Target, an HPt domain-containing protein from Rhizobiaceae: MQEPGKTLDEMTLRERSNIMSMVAEALEETAGQAQEIGDIRYAANSSCLAHTIRGLVSDLSPRELRAATILLEQGISLVASFENRMRGGSTLQ

Starting antibody Fv (each chain numbered sequentially; H: heavy, L: light, target residues unprefixed): VH: EVQLVESGGGLIQPGGSLRLSCVVSGFLRSLMRLSWIRQAPGKGLEWVSVIQRFGRTGYADSVKGRFTISRDSSQNTLYLQMNSLRAEDTAVYYCARLGKYQDAWGQGTLVTVSS VL: DIQMTQSPSPLSASVGDRVTITCQASQDISNRLNWYQQKPGKAPKLLIHDASSLEAGVPSRFSGSGSGTDFTFTISSLQPEDIATYYCQQSYKLQRTFGGGTKVEIK

Backbone model:
Amino acid sequence: MQEPGKTLDEMTLRERSNIMSMVAEALEETAGQAQEIGDIRYAANSSCLAHTIRGLVSDLSPRELRAATILLEQGISLVASFENRMRGGSTLQ
Amino acid sequence: EVQLVESGGGLIQPGGSLRLSCVVSGFLRSLMRLSWIRQAPGKGLEWVSVIQRFGRTGYADSVKGRFTISRDSSQNTLYLQMNSLRAEDTAVYYCARLGKYQDAWGQGTLVTVSS
Amino acid sequence: DIQMTQSPSPLSASVGDRVTITCQASQDISNRLNWYQQKPGKAPKLLIHDASSLEAGVPSRFSGSGSGTDFTFTISSLQPEDIATYYCQQSYKLQRTFGGGTKVEIK
Repeated sequence: MQEPGKTLDEMTLRERSNIMSMVAEALEETAGQAQEIGDIRYAANSSCLAHTIRGLVSDLSPRELRAATILLEQGISLVASFENRMRGGSTLQ
Repeated sequence: EVQLVESGGGLIQPGGSLRLSCVVSGFLRSLMRLSWIRQAPGKGLEWVSVIQRFGRTGYADSVKGRFTISRDSSQNTLYLQMNSLRAEDTAVYYCARLGKYQDAWGQGTLVTVSS
Repeated sequence: DIQMTQSPSPLSASVGDRVTITCQASQDISNRLNWYQQKPGKAPKLLIHDASSLEAGVPSRFSGSGSGTDFTFTISSLQPEDIATYYCQQSYKLQRTFGGGTKVEIK
């Protein structure tokens, strides 16, 4: 999945906080769904990453921004992977 | 901040078709779970349909097979295609991002299904 | 679908009263229950998520509790601006079903 071409360093502090919250929320909800279907390993990994992302502050140094970018990309990829597995059992669009 | 604006409501006869649109703003629109919720006049809220993060869809039993939720390729517009409309589909239709962070609803668009 | 049963409806109370609304789910939904406020002519607004967690900016007079199938929403001291209809909503399943609503009026 691609997002419009804006990097974390180009975002306002509020935009960064919003992105971090959105990714963390997606990971938390996906972890819950994984737990419900018995995928305990995925649920643990997704929850752990969500917790890590919620620990990020929005006012980051350049080095910290690089690390934050990697965590967010990993989070997005983890959600996409779960949804791709669920689509194998899904019907529409 | 997420903002949602619905359009496309109107008066239609039973058996007709109508497509609702919802323009969605904000980052990471592919990560947004977006829903249609309706409210018949004087009645409560009824969930209608959802498009999940990355595109899985779901429908209430009352609309399954008649309604289709979708997004355009840019992912900034959510649609609800409503076919085989019935009088009981009369409602204000909201599009919403249901979530504990940036929970957001549009203003609603009225669909009236009447002879 | 998970059915959500809400009571009372309607409800009349005086300014300053403690108001209690209950919601019962047709199955165990853990703490995955939200409370919405809807004022006439407006879209619903989320007040409480996950049974008891207040959204940012929501006054502390609002609270929620419960787990499993039985949930409670409380306004500790009713204010005139709290005239609205209140809905519970389960977030346990993809199908995010709502309760029937409780219209709160001031006597």

Every structure and binding effect described here is a computational prediction, not a measurement.

## Variant 1

Q: Is H:G55Y + H:L98K predicted to bind more tightly than the starting design, the first reference?

A: No, far less tightly. In the reference, H:Gly55 in CDR-H2 grazes Arg87 and H:Leu98 in CDR-H3 grazes Glu25. The variant cannot be placed reliably on the target, and those faint contacts do not explain why.

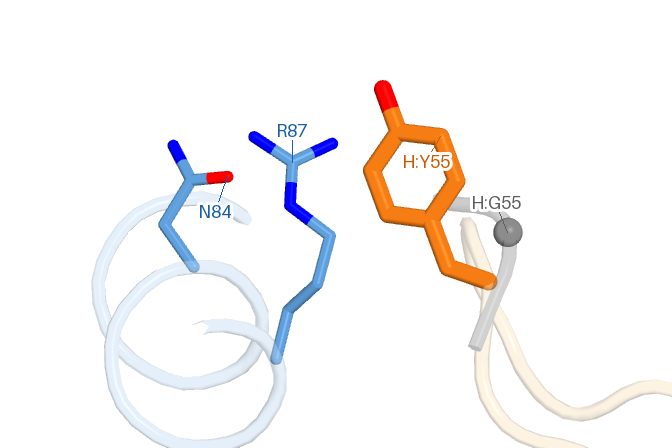
H:G55Y near Asn84 and Arg87, with the old side chain gray, the new one orange and target residues blue. Here and below, any dashes link polar atoms that lie close in one sampled model; the text goes by what most predictions agree on, which may be fewer bonds.

## Variant 2

Q: How does H:L28F + H:R56K fare against the reference?

A: It is predicted to fare much worse, with no dependable pose. H:Leu28 in CDR-H1 rests against Glu3 and Ile19. H:Arg56 in CDR-H2 hydrogen-bonds to Gln33, forms a salt bridge with Glu83 and touches Met86. Lysine keeps the charge but may not span both polar partners, while phenylalanine may crowd the leucine's site.

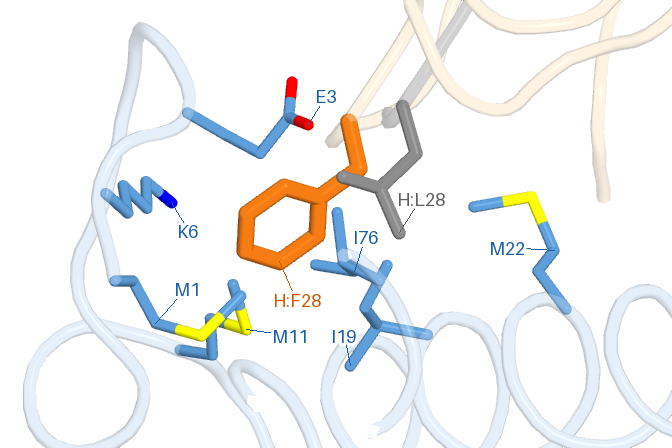
H:L28F with target residues including Glu3, Ile19 and Met22.

## Variant 3

Q: Would you expect H:G99S + H:Y101F to destabilise the complex?

A: No, the complex is predicted to be stabilised, and this variant becomes the reference. In CDR-H3, H:Gly99 hardly reaches Glu25, whereas serine hydrogen-bonds to it. H:Phe101 lies against Glu25 and Arg54 just as tyrosine does, so the ring's hydroxyl seems dispensable. The new bond to the acidic residue is a plausible cause, though neither mutation is tested alone.

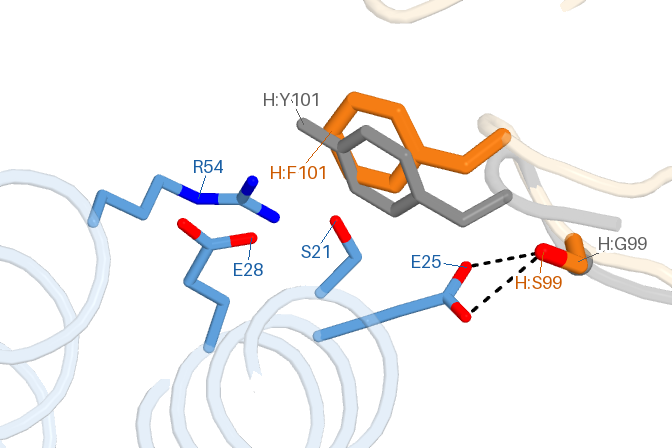
H:G99S + H:Y101F with target Ser21, Glu25, Glu28 and Arg54.

## Variant 4

Q: Is H:L28I + L:R96F a gain, a loss or neutral for binding?

A: Neutral in the prediction, so the reference stays. H:Ile28 keeps leucine's hydrophobic contacts with Ile19 and Met22 but lets go of Glu3. In CDR-L3, the salt bridge from L:Arg96 to Glu29 disappears, and phenylalanine finds no lasting partner. Elsewhere, H:Met32 leaves Met22 and H:Phe101 shifts to Asn18 and Ser21. The bridge may be expendable because heavy-chain arginines also pair with Glu29.

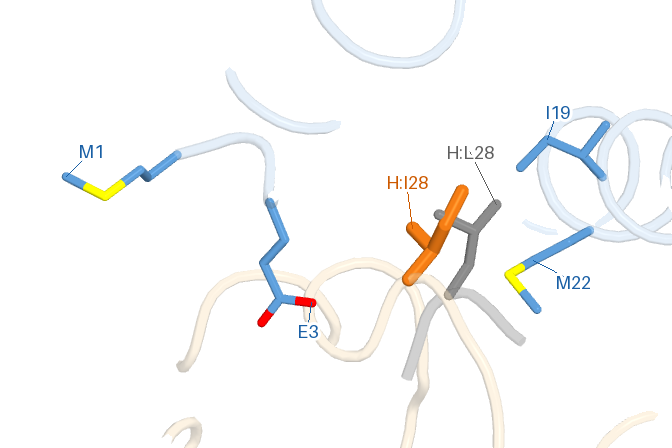
H:L28I with target Met1, Glu3, Ile19 and Met22.

## Variant 5

Q: Does H:Q52E + H:R53F retain less affinity than the reference?

A: Yes, its predicted affinity is far lower, and no convincing pose emerges. In the reference CDR-H2, H:Gln52 brushes Gln33 and Glu83, while H:Arg53 lies on Ala26 and Val79 and pairs with Glu29. Adding an acid and removing a base probably suits this acidic surface poorly.

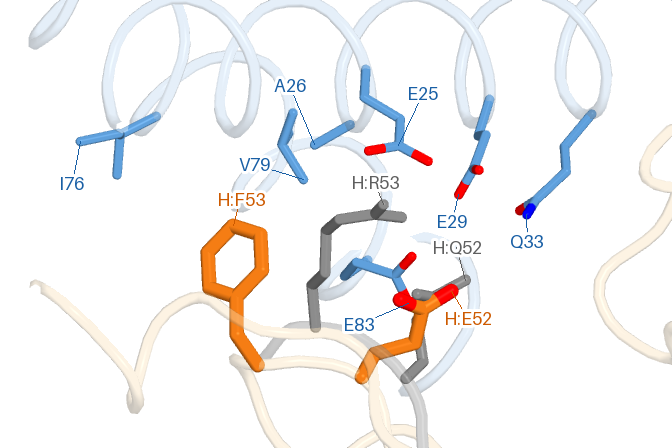
H:Q52E + H:R53F with target residues including Ala26, Glu29, Gln33 and Glu83.

## Variant 6

Q: Does H:F27Y + H:R97K bind more tightly than the reference?

A: Yes, it is predicted to bind more tightly, and both mutations are carried forward. H:Phe27 in CDR-H1 touches Glu3 and Ile19. Tyrosine keeps these, extends to Pro4, Lys6, Met11 and Glu15, and hydrogen-bonds to Lys6 and Glu15. A ring with a polar tip seems well matched to this mix of greasy and charged groups, perhaps outweighing the Glu25 salt bridge lost when H:Arg97 in CDR-H3 becomes lysine. Other changes may contribute: H:Leu31 gains Val23, H:Leu28 leaves Met22, and H:Phe101 moves from Glu25 and Arg54 to Asn18 and Ser21.

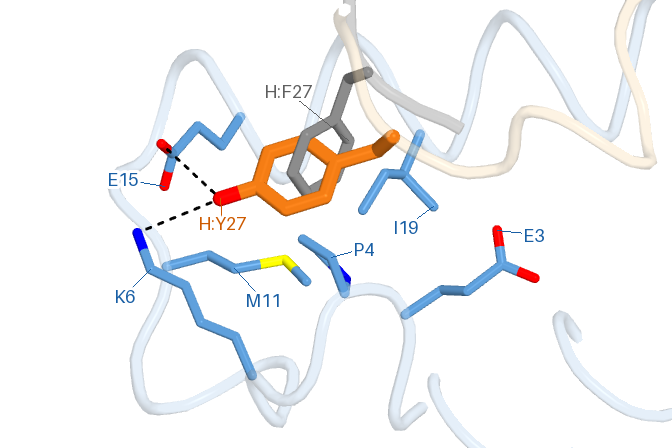
H:F27Y with target Glu3, Pro4, Lys6, Met11, Glu15 and Ile19.

## Variant 7

Q: How does H:F54L + H:K100N compare with the reference?

A: It is predicted to fare much worse and has no reliable pose. H:Phe54 in CDR-H2 covers Ile76, Val79, Ala80 and Glu83 on a target helix, with a backbone hydrogen bond to Arg87. Leucine may be too small for this largely hydrophobic patch. H:Lys100 in CDR-H3 makes a backbone hydrogen bond to Glu25, which asparagine could in principle keep.

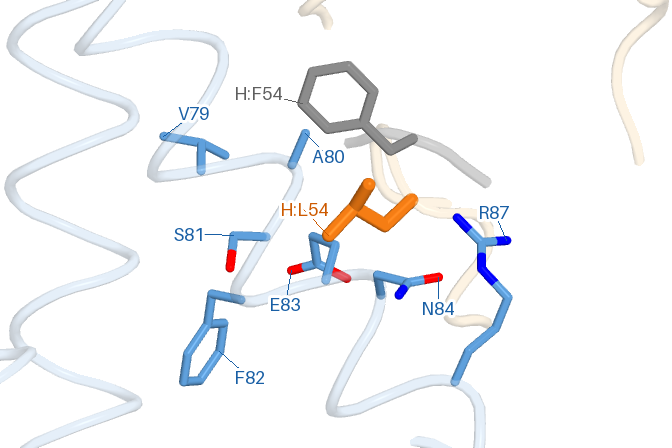
H:F54L laid onto the reference pose, near target Val79, Ala80, Glu83 and Arg87.

## Variant 8

Q: Would you expect H:F101K + L:L94Y to destabilise the complex?

A: Yes, the modelled complex is less stable. H:Phe101 sits against Asn18, Ser21 and Met22. Lysine gives up that packing and brings a positive charge close to Arg54. In CDR-L3, L:Tyr94 touches Leu92 as leucine does, so the heavy-chain mutation is the likelier cause.

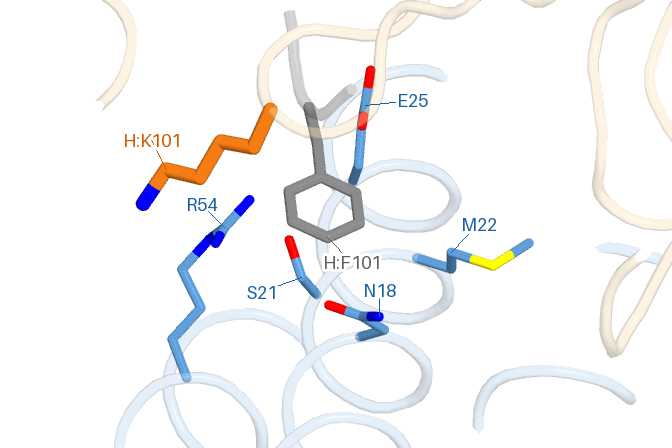
H:F101K with target Asn18, Ser21, Met22, Glu25 and Arg54.

## Variant 9

Q: Which label fits H:L31E + H:F54Y: gain, loss or neutral?

A: A large predicted loss, with no trustworthy pose. H:Leu31 in CDR-H1 contacts Val23 and Ala26, a nonpolar spot where a carboxylate would be costly to bury. H:Tyr54 keeps the ring but adds a hydroxyl that the patch around Val79 may not accommodate. Either could be responsible.

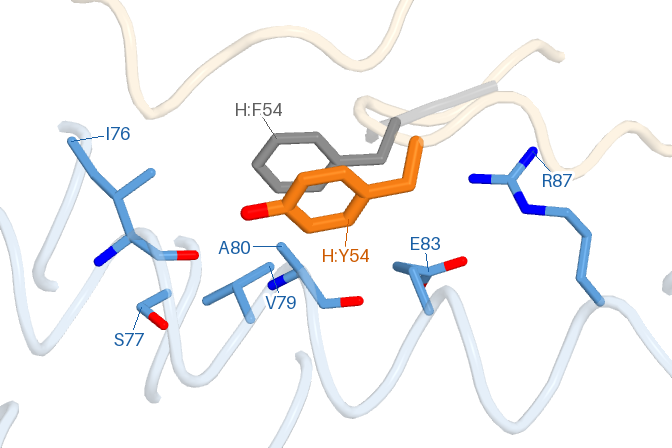
H:F54Y laid onto the reference pose, near target Ile76, Val79, Ala80 and Glu83.

## Variant 10

Q: Does H:F54L + H:S99A retain less affinity than the reference?

A: Yes, it is predicted to retain far less, and its placement is uncertain. Alanine lacks the hydroxyl that H:Ser99 offers Glu25, and leucine again replaces the H:Phe54 ring. A second steep drop involving H:F54L casts suspicion on that mutation without isolating it.

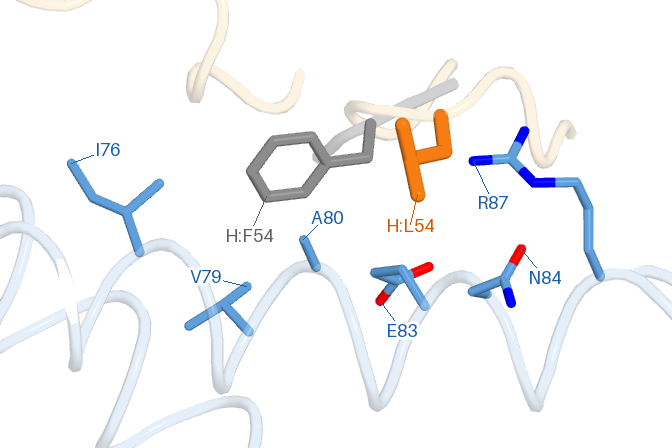
H:F54L overlaid on the reference pose, near target Ile76, Val79, Ala80 and Glu83.

## Variant 11

Q: Does H:R53N + H:R56S bind more tightly than the reference?

A: No, it is predicted to bind about as tightly, and the reference stays. The arginines' salt bridges to Glu29 and Glu83 vanish, and H:Ser56 only skims Glu83 and Arg87. However, H:Asn53 now hydrogen-bonds to Glu83, H:Gln52 bonds to Gln33, and H:Arg33 packs against Glu29. These neighbours appear to take over the arginines' partners, even as H:Tyr27 loses Glu3 and Lys6.

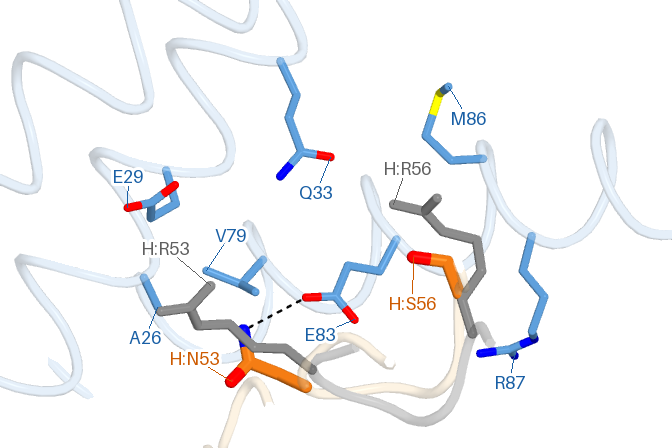
H:R53N + H:R56S with target residues including Glu29, Gln33, Glu83 and Arg87.

## Variant 12

Q: How does H:R56W + H:T57S fare against the reference?

A: Much worse, by prediction. H:Trp56 hydrogen-bonds to Glu83 but loses arginine's salt bridge, its bond to Gln33 and its packing with Met86 and Leu92. H:Ser57, like threonine, scarcely meets Leu92. The largely unreplaced contacts of H:Arg56 are the more probable explanation.

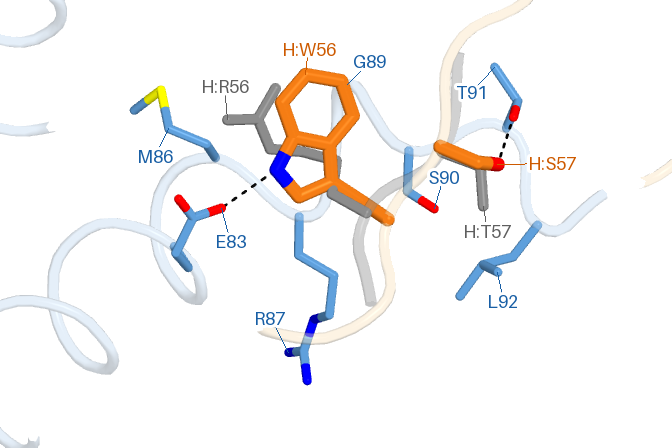
H:R56W + H:T57S with target residues including Glu83, Met86, Arg87 and Leu92.

## Variant 13

Q: Would you expect H:R56K + H:S99L to destabilise the complex?

A: Yes, strong destabilisation is predicted, with no well-defined pose. Leucine cannot reproduce a serine hydroxyl's bond to Glu25 and needs more room. Lysine, as in variant 2, may fail to link Gln33 and Glu83. The two effects cannot be separated.

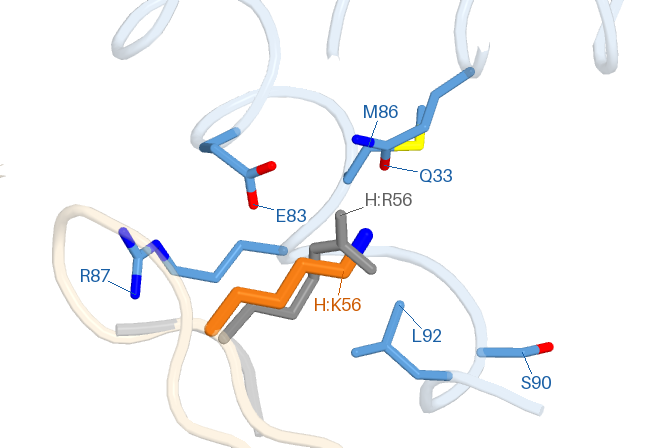
H:R56K laid onto the reference pose, near target Gln33, Glu83, Met86 and Leu92.

## Variant 14

Q: Is H:G55W + H:T57W a gain, a loss or neutral?

A: A large predicted loss, and the variant's position on the target is unresolved. H:Gly55 and H:Thr57 only brush Arg87 and Leu92, respectively, so lost contacts explain little. Bulky rings flanking H:Arg56 may distort CDR-H2, and glycine may permit a turn that other residues resist, which would also fit variant 1.

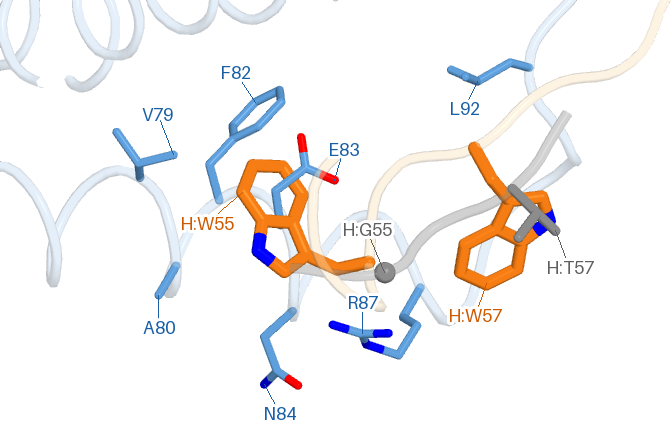
H:G55W + H:T57W overlaid on the reference pose, near target Glu83, Asn84, Arg87 and Leu92.

## Variant 15

Q: Does H:R56Q + H:K100N retain less affinity than the reference?

A: Yes, its computed affinity is far lower. H:Gln56 rests against Met86 and Arg87 but no longer engages Gln33, Glu83 or Leu92. H:Asn100 preserves the backbone bond to Glu25. The contacts point to H:R56Q, although H:K100N also appears in variant 7 and cannot be cleared.

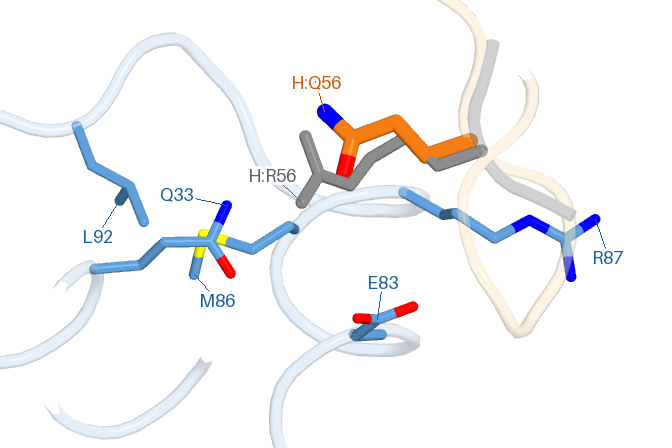
H:R56Q with target Gln33, Glu83, Met86, Arg87 and Leu92.

## Variant 16

Q: Does H:Y27F + H:F54P bind more tightly than the reference?

A: No, predicted binding is far weaker, without a credible pose. H:Y27F removes the hydroxyl near Lys6 and Glu15, but earlier references dock with phenylalanine there. H:F54P is therefore more suspect: proline removes the aromatic ring and constrains the backbone where it bonds to Arg87.

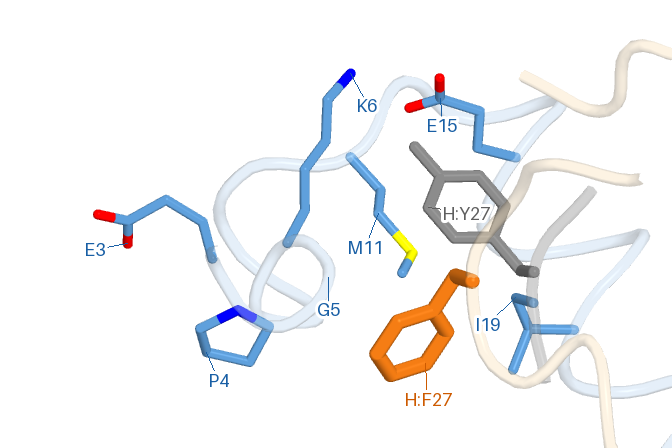
H:Y27F with target residues including Pro4, Lys6, Glu15 and Ile19.

## Variant 17

Q: Briefly, how does L:K93H + L:L94E fare against the reference?

A: It is predicted to fare about equally and is not kept. In CDR-L3, L:Lys93 hardly touches Gln93, whereas histidine packs against Glu36 and hydrogen-bonds to it. L:Glu94 gives up leucine's contact with Leu92. Elsewhere, H:Lys100 pairs with Glu28 but approaches Arg54, and H:Tyr27 loses its hydrogen bonds. Gains and losses seem to cancel.

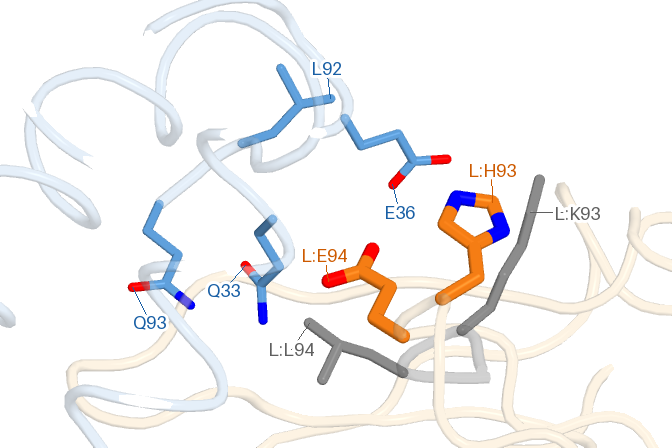
L:K93H + L:L94E with target Gln33, Glu36, Leu92 and Gln93.

## Variant 18

Q: Would you expect H:R56G + H:K100Y to destabilise the complex?

A: Yes, the modelled complex is far less stable. H:Gly56 keeps only a faint contact with Glu83, and H:Tyr27 loses Glu3 and Lys6. New hydrogen bonds from H:Tyr100 to Glu28 and Arg54 apparently do not compensate. H:Gln52 picks up Gln33 as in variant 11, but here no neighbour gains a bond to Glu83, which may be the difference.

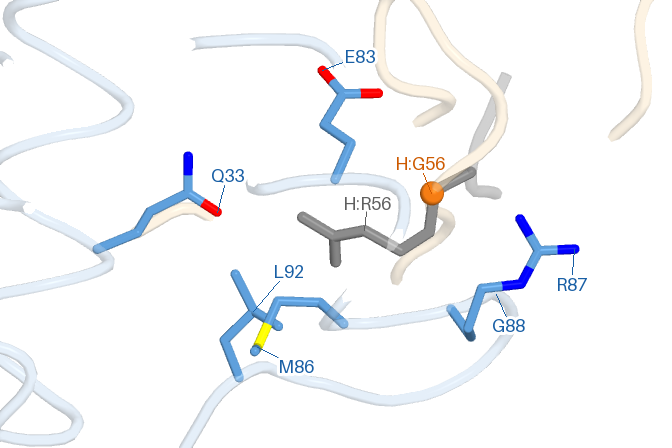
H:R56G with target residues including Gln33, Glu83, Met86 and Leu92.

## What the predictions favor

The best design is variant 6, which carries H:F27Y + H:R97K + H:G99S + H:Y101F. It is predicted to bind better than the start, and its interface is modelled with moderate confidence.

Final sequence: VH: EVQLVESGGGLIQPGGSLRLSCVVSGYLRSLMRLSWIRQAPGKGLEWVSVIQRFGRTGYADSVKGRFTISRDSSQNTLYLQMNSLRAEDTAVYYCAKLSKFQDAWGQGTLVTVSS VL: DIQMTQSPSPLSASVGDRVTITCQASQDISNRLNWYQQKPGKAPKLLIHDASSLEAGVPSRFSGSGSGTDFTFTISSLQPEDIATYYCQQSYKLQRTFGGGTKVEIK

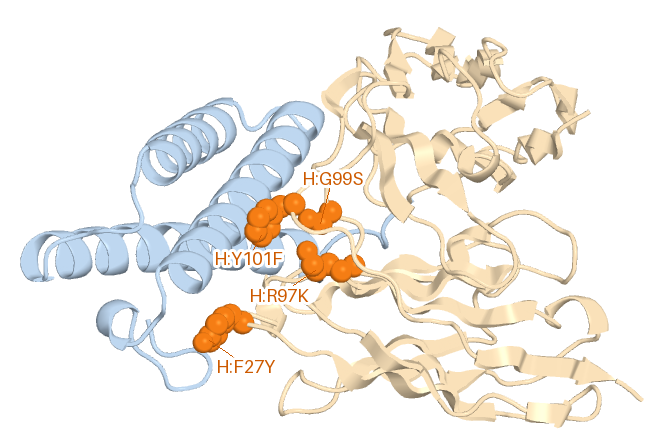
The final complex, with the target pale blue, the binder pale orange and side chains that differ from the start as orange spheres.

The predictions favor an interface carried by the heavy chain, though paired mutations make each position's role an inference. In CDR-H1, they favor H:Tyr27, whose ring and hydroxyl suit the surface around Lys6 and Glu15, with aliphatic residues at H:28 and H:31 against Ile19, Val23 and Ala26. In CDR-H3, they favor a small hydrogen-bond donor at H:99 for Glu25 and an aromatic ring at H:101.

In CDR-H2, they favor H:Phe54 on the patch from Ile76 to Glu83, glycine at H:55, and polar partners for both Gln33 and Glu83. H:Arg56 serves both, while H:Asn53 with H:Gln52 appears to do about as well. The light-chain positions tested seem more forgiving.

The changes to avoid are replacing H:Phe54, crowding its loop with large rings, removing H:Arg56 without covering its partners, adding acids at H:31 or H:52, and putting a positive charge at H:101 near the target's Arg54.